Engineer: What surface of the target does this binder cover? The target is a bacterial CoA-binding domain-containing protein, and the binder is an 86-residue minibinder.

Target sequence: MQTETSSFIAILGISDNEDRYSYKAYKKLLENGYKNLIGITPKNISLPAIETVKTLAEIKKPIHTLTIYLSHDKLDDLTESIIKLSPKRIIFNPGTENEKLIKKVTSHNIEIIRGCTLVLLSTDQF

Starting binder: MNLREQFLALFNTVRREEDVVGIVKKVLKLAQEKGKTPEQREEVMDILLAILKENRHAPKLYSGVIIRALSYVLYMFNGLDVDSDL

A model of the two together, with the target as the first chain:
Amino acid sequence: MQTETSSFIAILGISDNEDRYSYKAYKKLLENGYKNLIGITPKNISLPAIETVKTLAEIKKPIHTLTIYLSHDKLDDLTESIIKLSPKRIIFNPGTENEKLIKKVTSHNIEIIRGCTLVLLSTDQF
Amino acid sequence: MNLREQFLALFNTVRREEDVVGIVKKVLKLAQEKGKTPEQREEVMDILLAILKENRHAPKLYSGVIIRALSYVLYMFNGLDVDSDL
């Protein structure tokens, strides 16, 4: 069953570079009717129809899905912030799978998907 | 068997979660063998996308192996695309 379009979706590692999958995911999410988007990046970027913050701790909305576009080796320091965010599920796009983090979040009843967000959106599996 | 049937034959071997990694590796090998040119890669991707779309209501084990395999084939054809800056 697809995620409701009213759900809050967080994109960890959002980019304003149109060639990056995180940017393409943001566009595809909007095209699919997901208007409640929050991007996380330390960079000063501005994109239409998405709020950006510099840290996970700045997110005050209840997040349904966190989709990760950071390399797996950058996630160790974010584990406690991700647990505190407590999304209903996390999408680990290829190259982002951190097995230590995956074990931790599943022990906290957070659902995970190992797969590409663009694939899920393109096939009505999001 | 045509390429679609070959991919389906691999996905149809899944019985339990521990089968998934092995099946994904076999799908990647087949996709690499049949996706030598950009045109061939586009065909491979179209086939895998169609398979997933047709099975979006399948049990999660089955749809899950297809999602993971297709996602990794996409990255194999286009390269890793993650933000290494934090």

Analyst: It covers a helical patch around target Val119, Leu120 and Thr123, the loop around Pro94, and the region of Arg20 and Tyr21. The binder uses its third and fourth helices and its tail loop. All structures and binding outcomes here come from computation, not experiment. Each mutant is compared with the parent, meaning the best design so far.

Engineer: What does aspartate in place of Leu80 do in the binder's tail?

Analyst: It is expected to enhance affinity greatly, and this mutant becomes the parent. Leucine rests against target Pro94, whereas aspartate only grazes target Tyr21. Binder Gly79 gains a backbone hydrogen bond to that tyrosine, while binder Val82 loses one to target Arg20. The benefit may come from the tail settling differently around a short, polar residue.

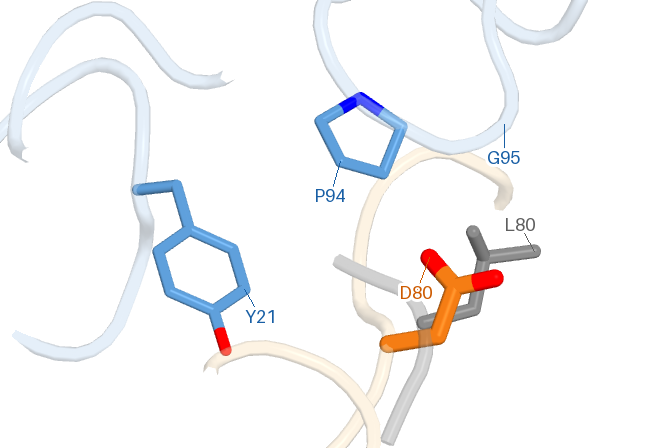
Aspartate (orange) in place of Leu80 (gray), with target Tyr21, Pro94 and Gly95 in blue. Only one of the repeated predictions is pictured each time, with dashes for its possible hydrogen bonds; the text counts only contacts that most of the models share.

Engineer: And phenylalanine in place of Leu52, in the third helix?

Analyst: That ranks lower. Both side chains touch target Thr123 and Gln125, and binder Ile67 now does too. However, binder Lys53 loses contact with Thr123, binder Arg56 with Gln125, and binder Lys60 loses its salt bridge to target Glu111. The ring may crowd its neighbors away.

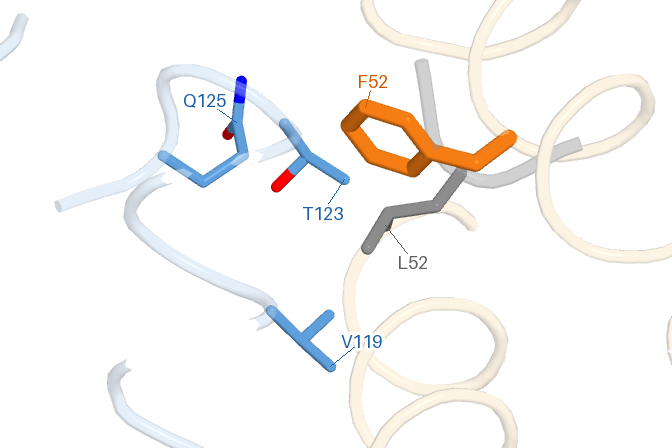
Phenylalanine in place of Leu52, beside target Val119, Thr123 and Gln125.

Engineer: What about phenylalanine in place of Val82, in the tail?

Analyst: The ranking is essentially unchanged, so valine stays. The ring keeps valine's contacts with target Ser71, Gly95 and Thr96 and adds Tyr69, Leu70 and Pro94, while binder Arg56 loses target Gln125. Touching more surface does not guarantee a predicted gain.

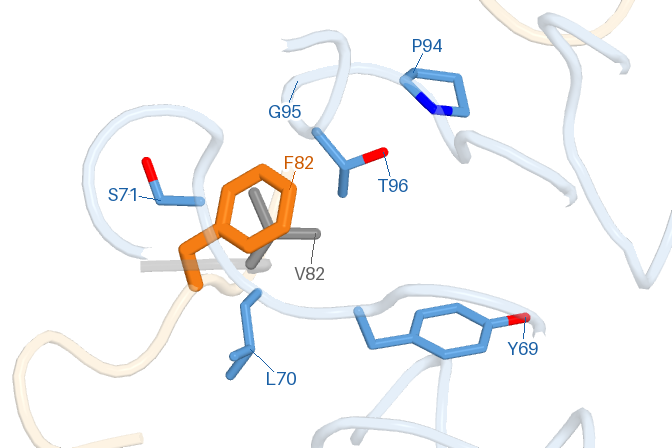
Phenylalanine in place of Val82, with target Tyr69 to Ser71 and Pro94 to Thr96.

Engineer: How does valine in place of Ile67 fare, in the fourth helix?

Analyst: It is computed to be unfavorable. Valine still meets target Leu120, but binder Ser71 loses touch with target Pro94. One carbon smaller than isoleucine, valine may support the helix less well on this hydrophobic patch.

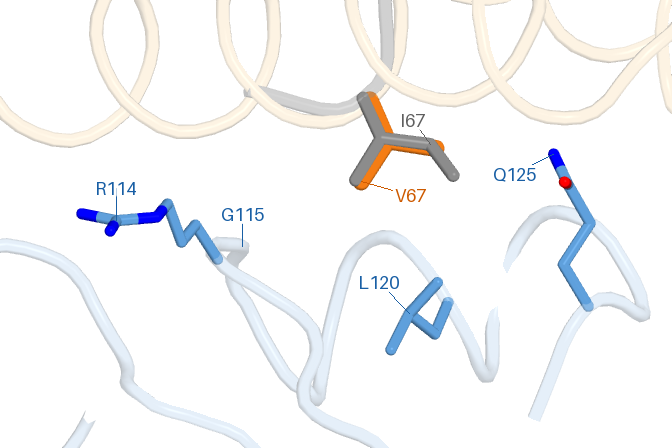
Valine in place of Ile67, near target Arg114, Gly115, Leu120 and Gln125.

Engineer: Further along that helix, what about phenylalanine in place of Tyr75?

Analyst: This mutation is expected to reduce affinity sharply. The ring still lies against target Tyr21, Pro94 and Cys116, but the backbone hydrogen bond from binder Gly79 to Tyr21 disappears. Only a hydroxyl is removed, so that group may help organize the nearby tail, although it shows no hydrogen bond of its own to the target.

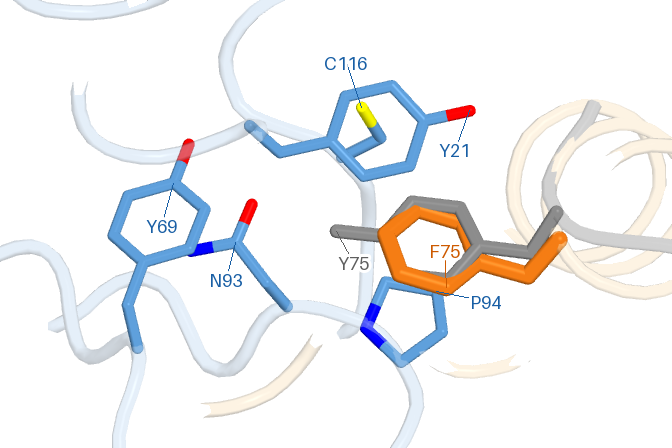
Phenylalanine in place of Tyr75, among target Tyr21, Pro94 and Cys116.

Engineer: What happens with tyrosine in place of Leu52?

Analyst: The mutant ranks far lower. Tyrosine keeps leucine's contacts and adds a hydrogen bond to target Gln125, and binder Ile67 reaches target Thr123. Yet binder Lys53, Arg56 and Lys60 lose the same contacts as with phenylalanine. Bulk here seems to cost more than a hydrogen bond repays.

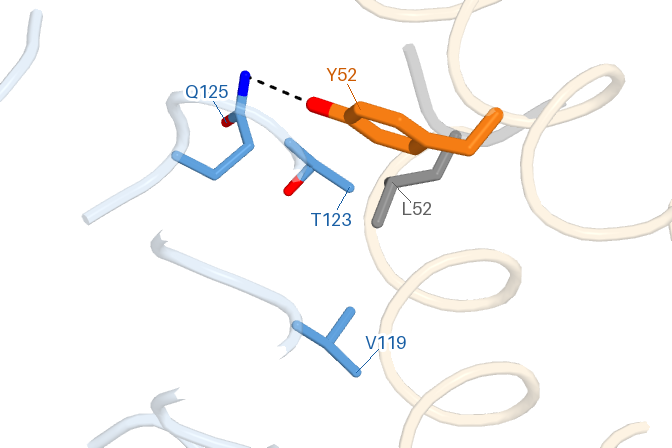
Tyrosine in place of Leu52, beside target Val119, Thr123 and Gln125.

Engineer: And valine in place of Asp85, near the tail's end?

Analyst: Predicted affinity holds about steady, and the parent stays. Aspartate forms salt bridges with target Arg20 and Lys43 and a hydrogen bond to Ser15. Valine instead nestles against target Gly13 and Leu70, so nonpolar contact may offset the lost polar interactions.

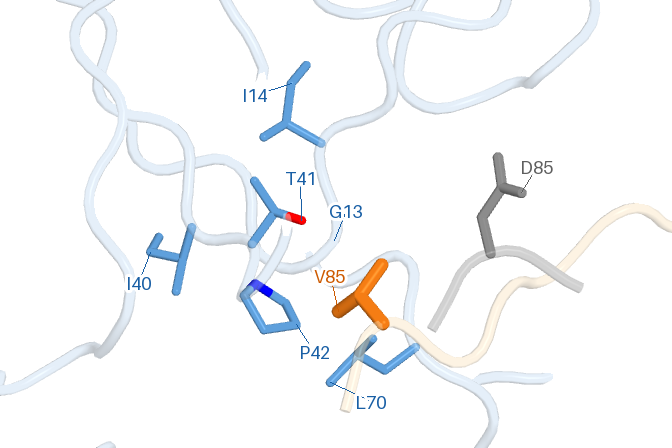
Valine in place of Asp85, with the old binder laid onto the new pose near target Gly13 and Leu70.

Engineer: What about valine in place of Arg56, in the loop after the third helix?

Analyst: It is expected to reduce affinity. Both residues touch target Gln125, so the contacts don't explain the drop. Arginine's charge or flexibility may matter.

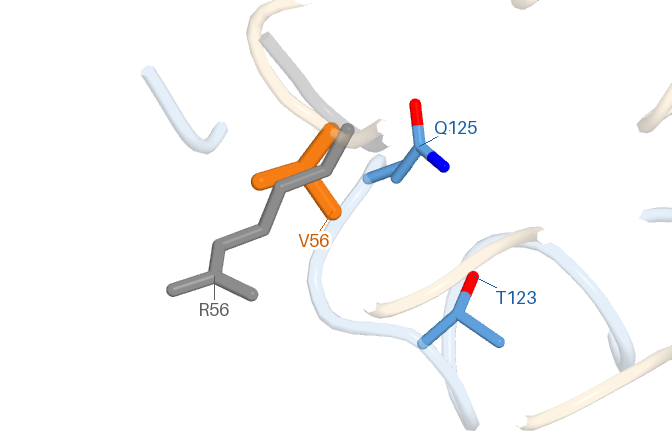
Valine in place of Arg56, near target Thr123 and Gln125.

Engineer: How does valine in place of Tyr75 compare with the parent?

Analyst: It ranks lower. Valine retains target Pro94 but no longer reaches Tyr21 or Cys116. Both replacements suggest that the whole tyrosine matters, though the contacts don't explain why phenylalanine suffers more.

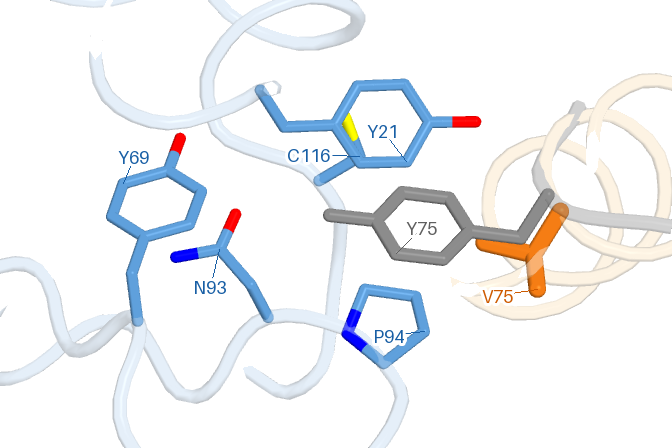
Valine in place of Tyr75, among target Tyr21, Pro94 and Cys116.

Engineer: And phenylalanine in place of Arg56?

Analyst: That is computed to be strongly unfavorable. Arginine lies against target Gln125, but this mutant cannot be placed reliably on the target, so its contacts are unknown. Together with valine, it suggests that this loop position dislikes hydrophobic side chains.

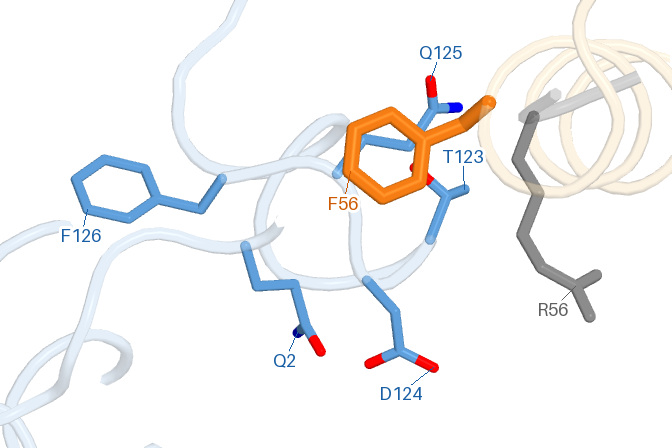
Phenylalanine in place of Arg56, laid onto the parent's pose near target Thr123, Asp124 and Gln125.

Engineer: What does phenylalanine in place of Ser71 do in the binder's fourth helix?

Analyst: It ranks far lower. Serine sits against target Pro94, Gly115 and Cys116 and hydrogen bonds to the Cys116 backbone. The mutant's binding geometry is uncertain, but phenylalanine lacks the hydroxyl for that bond and is probably too large for the space.

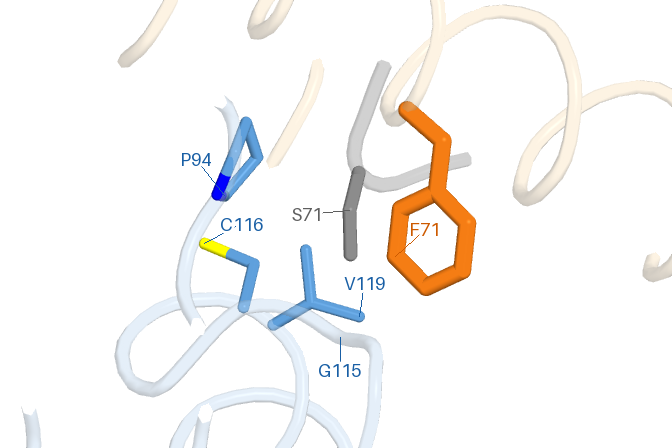
Phenylalanine in place of Ser71, with target Pro94, Gly115, Cys116 and Val119.

Engineer: Back in the tail, what about lysine in place of Ser84?

Analyst: The mutation is computed to be neutral and isn't kept. Serine's hydrogen bond to target Arg20 gives way to lysine lying alongside that arginine, apparently an even trade despite the like charges.

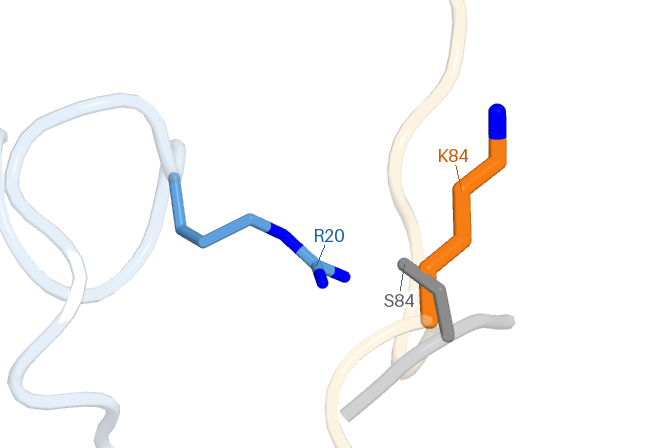
Lysine in place of Ser84, beside target Arg20.

Engineer: And alanine in place of Leu70, in the binder's fourth helix?

Analyst: It is expected to enhance affinity, and it joins Asp80 in the new parent. Leucine presses on target Val119, which alanine hardly reaches. However, binder Leu49 now meets target Val119 and Thr123, and binder Lys53 gains a salt bridge to target Asp124. Removing bulk plausibly lets the third helix settle closer.

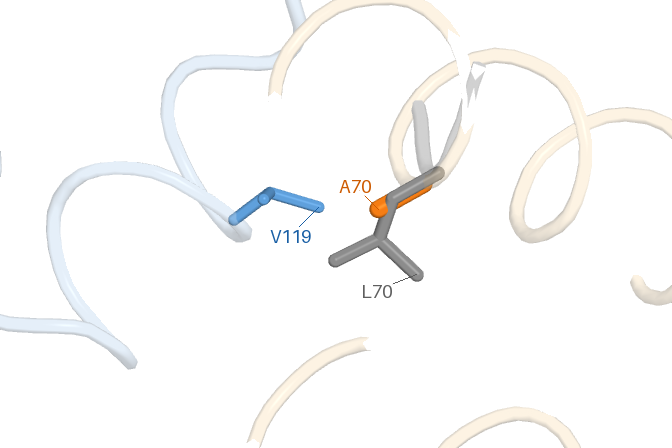
Alanine in place of Leu70, beside target Val119.

Engineer: How does leucine in place of Ile67 fare?

Analyst: It ranks about level, so isoleucine stays. Leucine keeps target Leu120 and adds Gly115 and Val119. Meanwhile, binder Val82 loses target Gly95, and binder Asp85 loses a backbone hydrogen bond to target Lys43. Given the valine result, size may matter more here than branching.

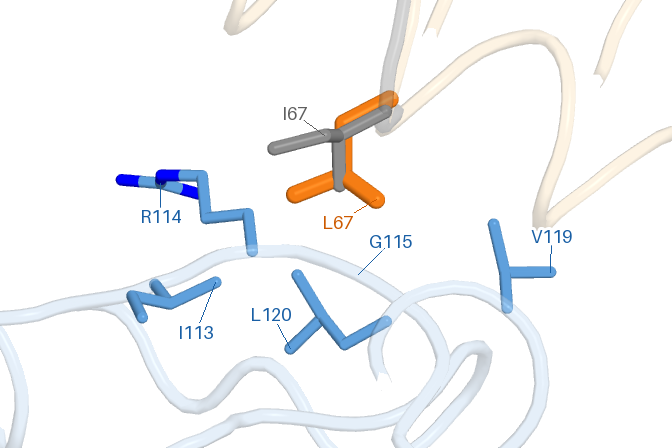
Leucine in place of Ile67, near target Gly115, Val119 and Leu120.

Engineer: What about glycine in place of Leu52?

Analyst: This is computed to be favorable, and the mutant becomes the parent. Leucine's packing against target Thr123 and Gln125 goes, but the backbone hydrogen bond to Gln125 remains. Binder Ile67 picks up both residues, and binder Leu49 adds target Ser122. Glycine usually costs helix stability, but here it may allow a closer approach, which fits the penalties for both aromatic rings.

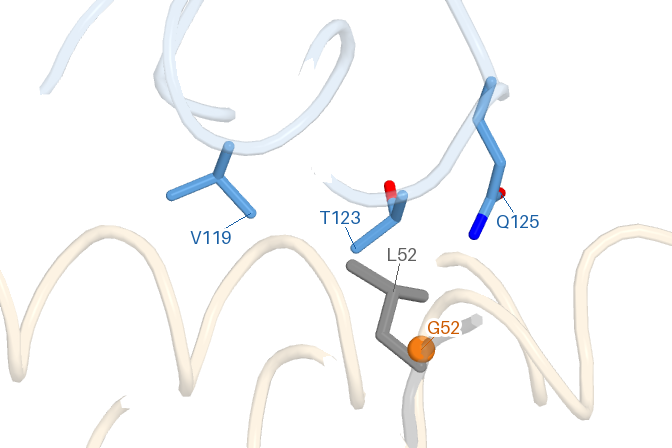
Glycine in place of Leu52, beside target Val119, Thr123 and Gln125.

Engineer: And aspartate in place of Ser84?

Analyst: Little change in affinity is expected, so serine stays. In this parent, serine only brushes target Arg20, while aspartate forms a salt bridge with it. Since lysine is also tolerated, charge at this position seems to matter little.

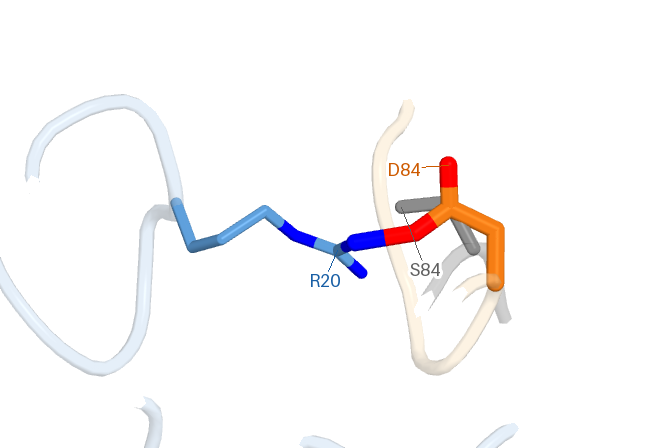
Aspartate in place of Ser84, beside target Arg20.

Engineer: What does asparagine in place of His57 do, in the loop after the third helix?

Analyst: It ranks about the same and isn't carried forward. Neither residue makes a lasting contact with the target. Binder Val82 loses target Ser71 and Gly95, with no evident cost.

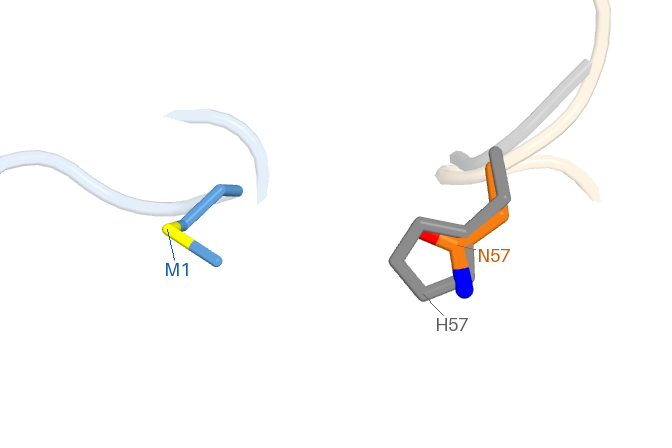
Asparagine in place of His57, with target Met1.

Engineer: Which design ranks highest overall?

Analyst: The one with aspartate in place of Leu80, alanine in place of Leu70 and glycine in place of Leu52. It ranks far higher than the start, and its interface is predicted with confidence.

Final binder: MNLREQFLALFNTVRREEDVVGIVKKVLKLAQEKGKTPEQREEVMDILLAIGKENRHAPKLYSGVIIRAASYVLYMFNGDDVDSDL

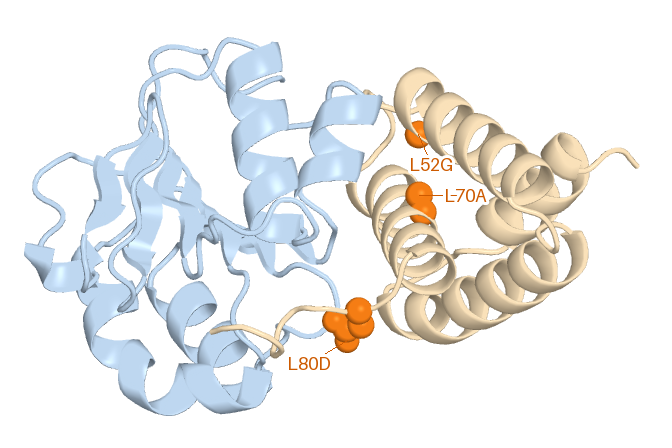
The whole final complex, with the target pale blue, the binder pale orange and the side chains that differ from the start as orange spheres.

Engineer: So what does this target want from a binder?

Analyst: The predictions favor a fourth helix with a hydrophobic residue the size of Ile67 against target Leu120, a small Ser71 bonding to the backbone of target Cys116, and Tyr75, hydroxyl included, against target Tyr21 and Pro94. They favor small residues at binder positions 52 and 70, apparently so that binder Leu49, Lys53 and Ile67 can reach the target from Val119 to Gln125.

In the tail, they prefer aspartate to leucine at position 80, with binder Gly79 bonding to target Tyr21 and binder Asp81 pairing with target Arg20, though neither neighbor is itself varied. Binder positions 57, 82, 84 and 85 tolerate the replacements tried. The predictions argue against aromatic rings at binder positions 52 and 71, hydrophobic replacements for Arg56, and trimming Ile67 or Tyr75.